Scientist: The target is the molybdopterin synthase sulfur carrier subunit from Agaricomycetes: MSMSQIEVTVLYFAAASTAVGLTEERVALQPSFHLNALGDHLISLHPNCGLDKVLQSSQWSVDAEMVEDVDQVVLKGGEEIAIICPVSGG

The starting antibody Fv is: VH: QVQLVQSGAEVKKPGASVKVSCKASGYTDTIYLIHWVRQAPGQGLEWMGYIWPTVGYAKYAQNFQDRVTMTRDTSISTAYMELSRLRSDDTAVYYCARSVLSKSGPPYFIYWGQGTTVTVSS VL: DIVMSQSPSSLSASVGDRVTITCKSSQSVYSSVFGKDRLAWYQQKPGKSPKLLIYWASDRASGVPDRFSGSGSGTDFTLTISSLQPEDFATYYCQQRLKLSTFGQGTKLEIK

All structures and binding outcomes here come from computation, and none is a measurement.

The first round changes H:Lys103 to Phe in CDR-H3, numbering sequentially along the binder's heavy (H:) and light (L:) chains. What happens?

Colleague: The mutation is predicted to be neutral. Lysine lies against the target's Gln59 and Met66, and the phenyl ring keeps both while also reaching Val67 and Glu68. Covering more surface brings no evident advantage, so the starting design remains the running best.

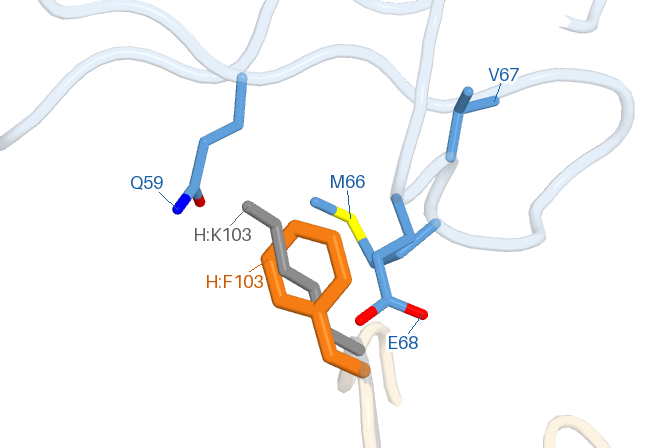
H:Lys103 to Phe, with the old side chain in gray, the new one in orange, and target Gln59, Met66, Val67 and Glu68 in blue. These views use one predicted model apiece and draw its polar contacts as dashes; only those that persist from model to model count as bonds in the text.

Scientist: What about H:Trp52 to Met, in CDR-H2?

Colleague: Predicted binding is weaker. Tryptophan touches the target's Leu11, Phe13, Ala64, Glu80 and Ala82, and hydrogen-bonds to Glu80. Methionine keeps only Leu11 and Phe13, and H:Leu33 also loses target Ala64. A slim, flexible side chain probably cannot replace a ring that offers both a broad hydrophobic face and a hydrogen-bond donor.

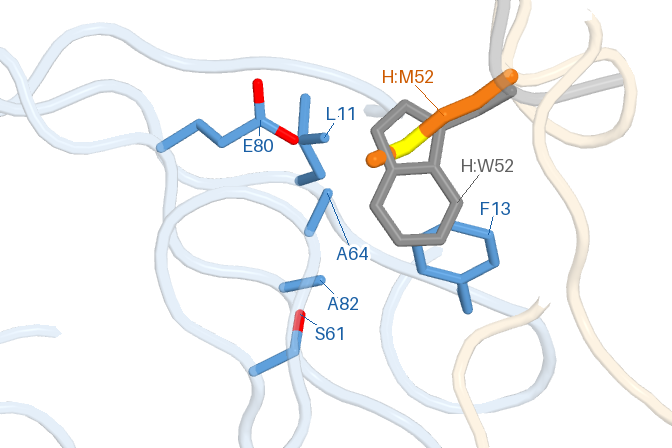
H:Trp52 to Met, with target Leu11, Phe13, Ala64, Glu80 and Ala82.

Scientist: How does H:Leu101 to Trp fare, in CDR-H3?

Colleague: It gives a predicted loss. Leucine sits among the target's Ala64, Glu65, Met66 and Ile84, whereas tryptophan meets only Gln59 and Met66. A new contact between H:Tyr50 and target Ala64 does not make up the difference. The bulky indole seems unable to settle where leucine does.

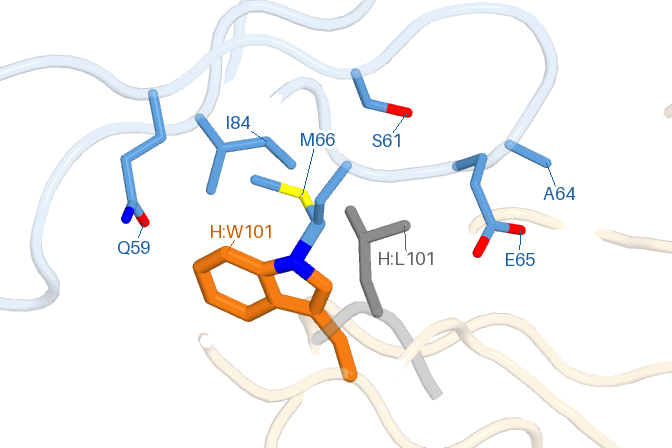
H:Leu101 to Trp, with target Gln59, Ala64, Glu65, Met66 and Ile84.

Scientist: And H:Leu101 to Tyr?

Colleague: That variant is expected to be a weaker binder than the running best. Tyrosine stays against the target's Ala64, Glu65 and Met66 and adds a hydrogen bond to the Ala64 backbone. However, it gives up Ile84, and H:Lys103 comes away from target Met66. The lost hydrophobic packing may outweigh the new bond. Leucine stays.

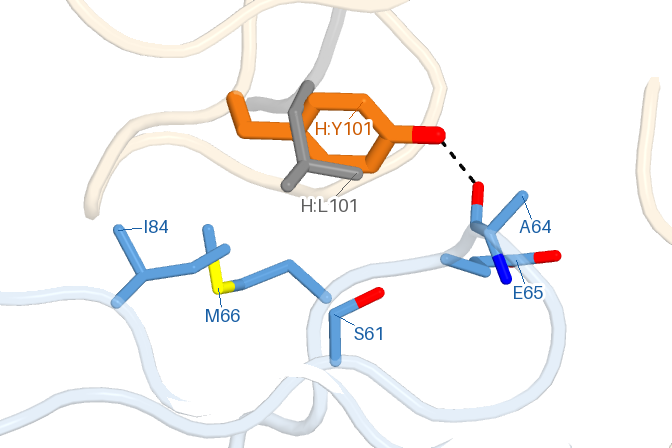
H:Leu101 to Tyr, with target Ser61, Ala64, Glu65, Met66 and Ile84.

Scientist: The next round changes H:Val55 to Ile, in CDR-H2. What does that do?

Colleague: The modelled interaction gets stronger. Valine touches the target's Phe13, and isoleucine, longer by a carbon, also reaches Leu11 on the same strand. Fuller coverage of this hydrophobic patch plausibly explains the gain, even though H:Trp52 loses its packing against target Glu80 and H:Lys103 loses target Met66. H:Ile55 joins the running best.

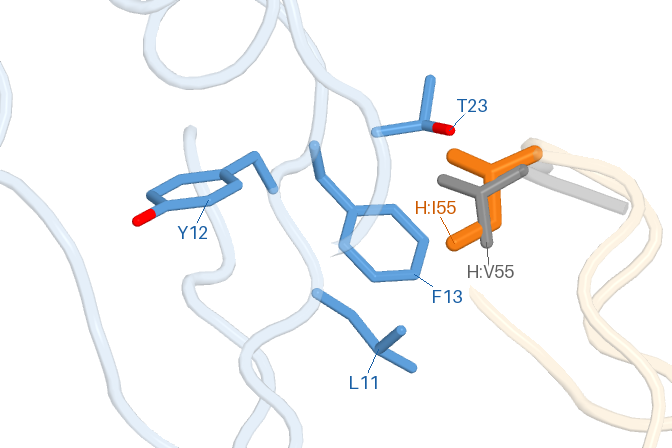
H:Val55 to Ile, with target Leu11, Tyr12, Phe13 and Thr23.

Scientist: On the light chain, what comes of L:Phe34 to Tyr, in CDR-L1?

Colleague: It is predicted to be deleterious. In the running best, phenylalanine rests against the target's Val62, Glu65 and Val67. Tyrosine keeps Glu65, touches Met66 and hydrogen-bonds to its backbone, but leaves both valines. H:Leu101 also loses target Ser61. Accommodating the hydroxyl appears to cost the ring its hydrophobic partners, and the mutation is dropped.

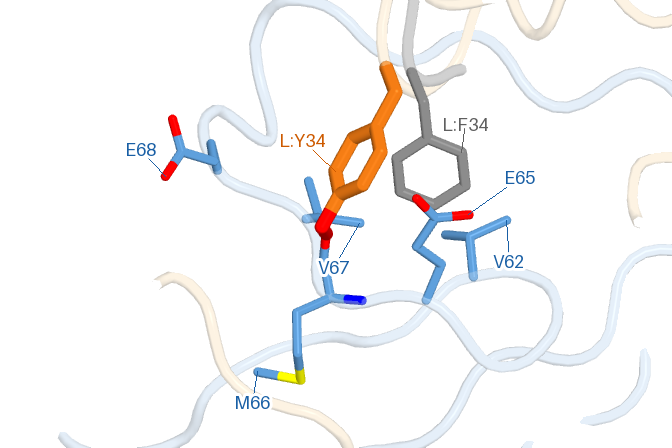
L:Phe34 to Tyr, with target Val62, Glu65, Met66 and Val67.

Scientist: What is the effect of H:Thr30 to Leu, in CDR-H1?

Colleague: Predicted binding is about the same. Threonine touches the target's Val87, while leucine finds no lasting partner, and elsewhere H:Lys103 regains target Met66. The Val87 contact, near the target's C-terminus, may simply contribute little. The running best keeps threonine.

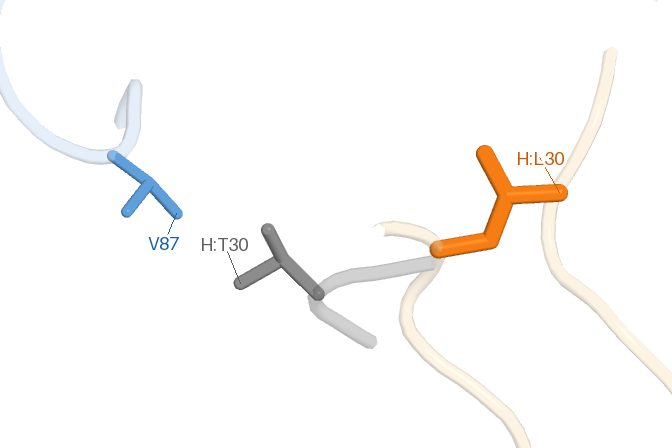
H:Thr30 to Leu, with target Val87.

Scientist: And H:Ser99 to Gln, in CDR-H3?

Colleague: This is a predicted gain. Serine has no consistent contact with the target, but the longer glutamine hydrogen-bonds to the backbone of Ala64, in a target loop. H:Lys103 also recovers target Met66. The likely advantage is that the amide adds a bond without sacrificing existing packing. H:Gln99 is carried forward with H:Ile55.

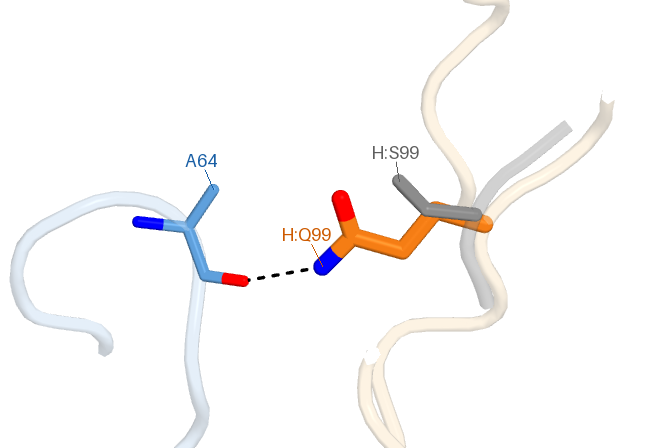
H:Ser99 to Gln, with target Ala64.

Scientist: How about H:Lys103 to Thr?

Colleague: The modelled interaction is essentially unchanged, so lysine stays. Its long side chain leans on the target's Met66, whereas the short threonine only grazes Gln59, and H:Leu101 loses target Ser61. With phenylalanine also neutral here, the position seems tolerant of different sizes and of losing its charge.

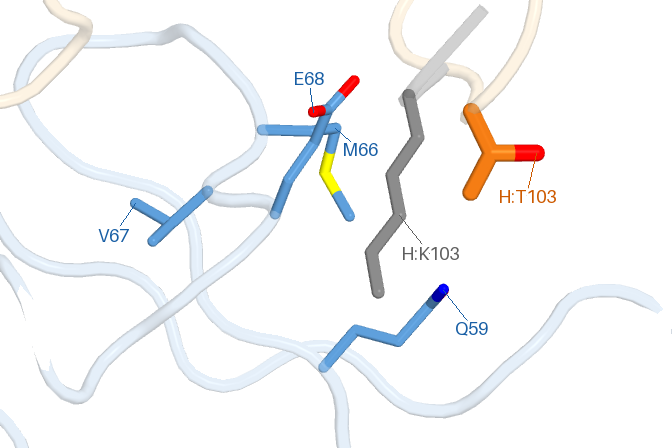
H:Lys103 to Thr, with target Gln59, Met66, Val67 and Glu68.

Scientist: Further along CDR-H3, what happens with H:Pro107 to His?

Colleague: It is predicted to be neutral. Proline contacts the target's Glu65, and histidine makes no persistent contact. H:Leu101 loses target Ser61 and Ile84, while H:Lys59 gains a salt bridge to target Glu80. These shifts may roughly cancel, and the running best retains proline.

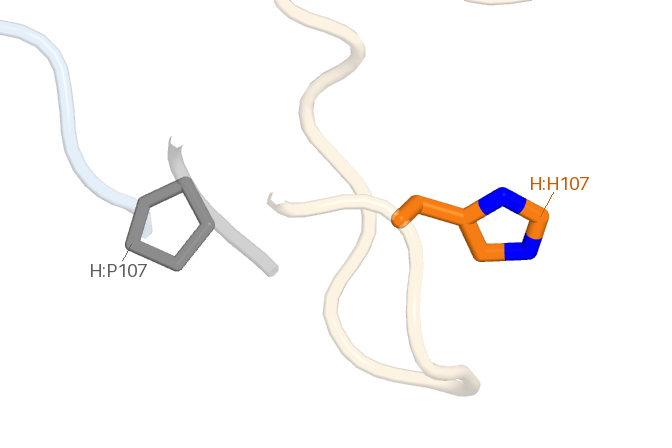
H:Pro107 to His, with the old binder overlaid on the new pose and no target residue near enough to draw.

Scientist: What does H:Leu101 to Gly do?

Colleague: It causes a large predicted loss. In the running best, leucine spans the target's Ser61, Ala64, Glu65, Met66 and Ile84. Glycine merely brushes Met66, and H:Leu33 loses target Ala64. New contacts from H:Lys59 to target Glu80 and from H:Lys103 to target Glu68 do not compensate. Removing the side chain probably leaves a gap in the interface and may loosen the loop as well. Leucine is kept.

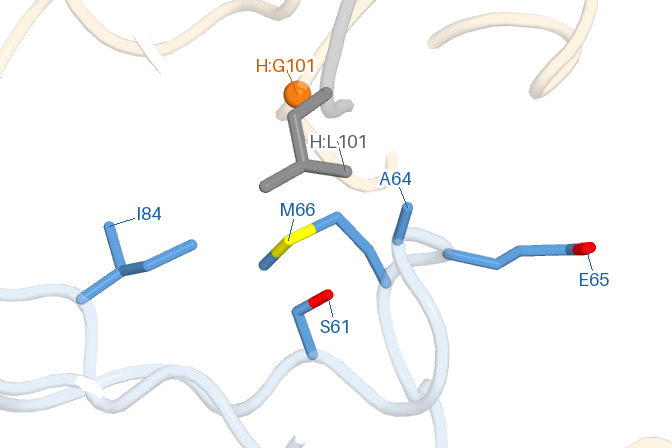
H:Leu101 to Gly, with target Ser61, Ala64, Glu65, Met66 and Ile84.

Scientist: In CDR-H2, how does H:Thr54 to Ile turn out?

Colleague: It is expected to bind about as well as the running best, which stays as it is. Both side chains lie against the target's Phe13, and H:Leu101 loses target Ser61 in the variant. Unlike H:Ile55, this isoleucine reaches no additional residue, which may be why its extra hydrophobicity makes little difference.

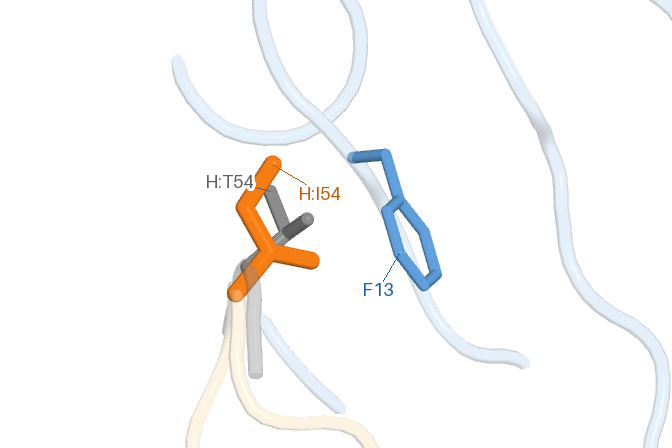
H:Thr54 to Ile, with target Phe13.

Scientist: And H:Asp29 to Asn, in CDR-H1?

Colleague: There is no clear predicted gain or loss. Aspartate only skims the target's Val87, and asparagine has no stable contact. The negative charge seems unimportant this far out at the edge of the interface. The mutation is not carried forward.

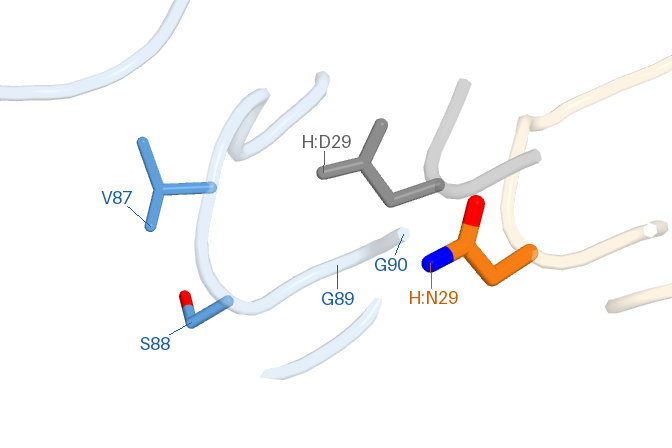
H:Asp29 to Asn, with target Val87, Ser88, Gly89 and Gly90.

Scientist: What comes of L:Phe34 to His?

Colleague: Predicted binding is stronger. Histidine preserves phenylalanine's contacts with the target's Val62, Glu65 and Val67, and adds hydrogen bonds to the backbones of Val62 and Glu65. Meanwhile, target Ala64 gains contact with H:Tyr50 and loses it with H:Leu101. Tyrosine also bonds to the backbone but abandons the valines, so histidine's advantage is probably a compact ring that can bond and pack at once. L:His34 enters the running best.

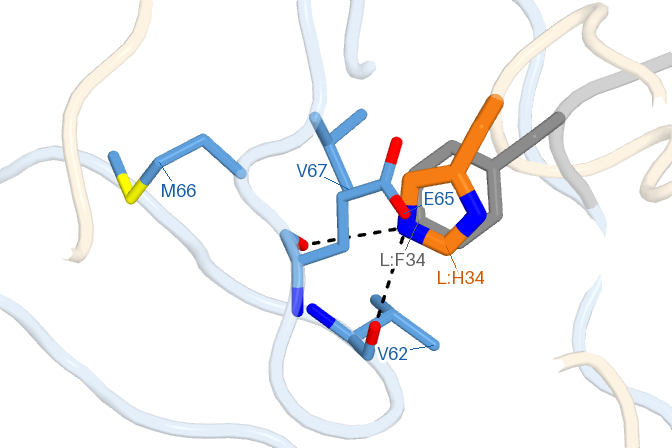
L:Phe34 to His, with target Val62, Glu65, Met66 and Val67.

Scientist: On that background, how does H:Leu101 to Tyr fare?

Colleague: The modelled interaction gets weaker. Leucine here touches the target's Ser61, Glu65, Met66 and Ile84. Tyrosine hydrogen-bonds to Ser61 and keeps Met66 and Ile84, but loses Glu65. H:Trp52 also loses target Ala64, and H:Lys103 loses target Met66. Since Ile84 is retained this time, that contact alone cannot explain both tyrosine results. More likely, the rigid ring fits this space less well than leucine and disturbs its neighbours. Leucine remains.

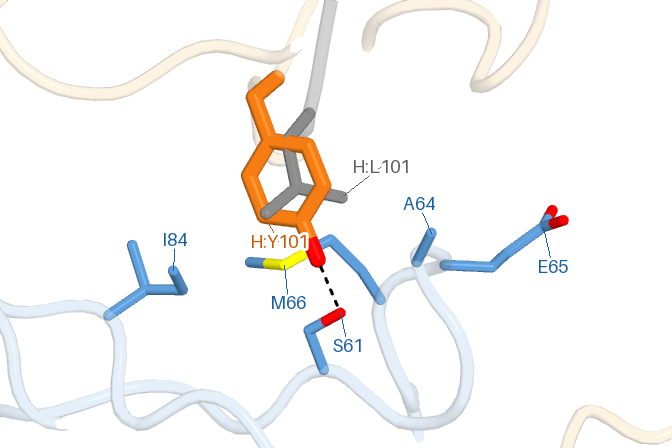
H:Leu101 to Tyr, with target Ser61, Ala64, Glu65, Met66 and Ile84.

Scientist: Which design is best overall?

Colleague: The one combining H:Val55 to Ile, H:Ser99 to Gln and L:Phe34 to His. It is expected to be a much stronger binder than the starting design, and its interface is predicted with confidence.

Its sequence is: VH: QVQLVQSGAEVKKPGASVKVSCKASGYTDTIYLIHWVRQAPGQGLEWMGYIWPTIGYAKYAQNFQDRVTMTRDTSISTAYMELSRLRSDDTAVYYCARQVLSKSGPPYFIYWGQGTTVTVSS VL: DIVMSQSPSSLSASVGDRVTITCKSSQSVYSSVHGKDRLAWYQQKPGKSPKLLIYWASDRASGVPDRFSGSGSGTDFTLTISSLQPEDFATYYCQQRLKLSTFGQGTKLEIK

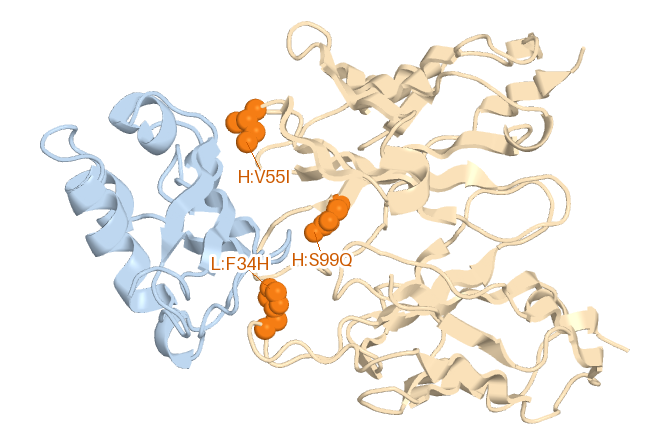
The whole final complex, with the target in pale blue, the binder in pale orange, and H:Ile55, H:Gln99 and L:His34 as orange spheres.

Scientist: What does this target want from a binder, then?

Colleague: The predictions favor hydrophobic cover over the target's Leu11 and Phe13, with a broad tryptophan at H:52 and isoleucine in preference to valine at H:55. Nearby, target Glu80 takes hydrogen bonds from H:Trp52 and H:Tyr50 and a salt bridge from H:Lys59, though the latter two positions are untested.

Along the target's stretch from Ser61 to Val67, they favor snug packing combined with backbone hydrogen bonds. That means a medium-sized aliphatic leucine at H:101, a glutamine long enough to reach the backbone at H:99, and a compact, polar histidine ring at L:34. Target Glu65 also pairs with L:Arg38 through a salt bridge and with L:Trp56 through a hydrogen bond, both likewise untested.

The mutations tried at H:29, H:30, H:54, H:103 and H:107 make little predicted difference. The predictions argue against replacing H:Trp52 with methionine, putting tyrosine at L:34, putting a large aromatic at H:101 and, above all, removing that leucine's side chain. On this surface, a new hydrogen bond appears to help when the side chain making it gives up none of its position's packing.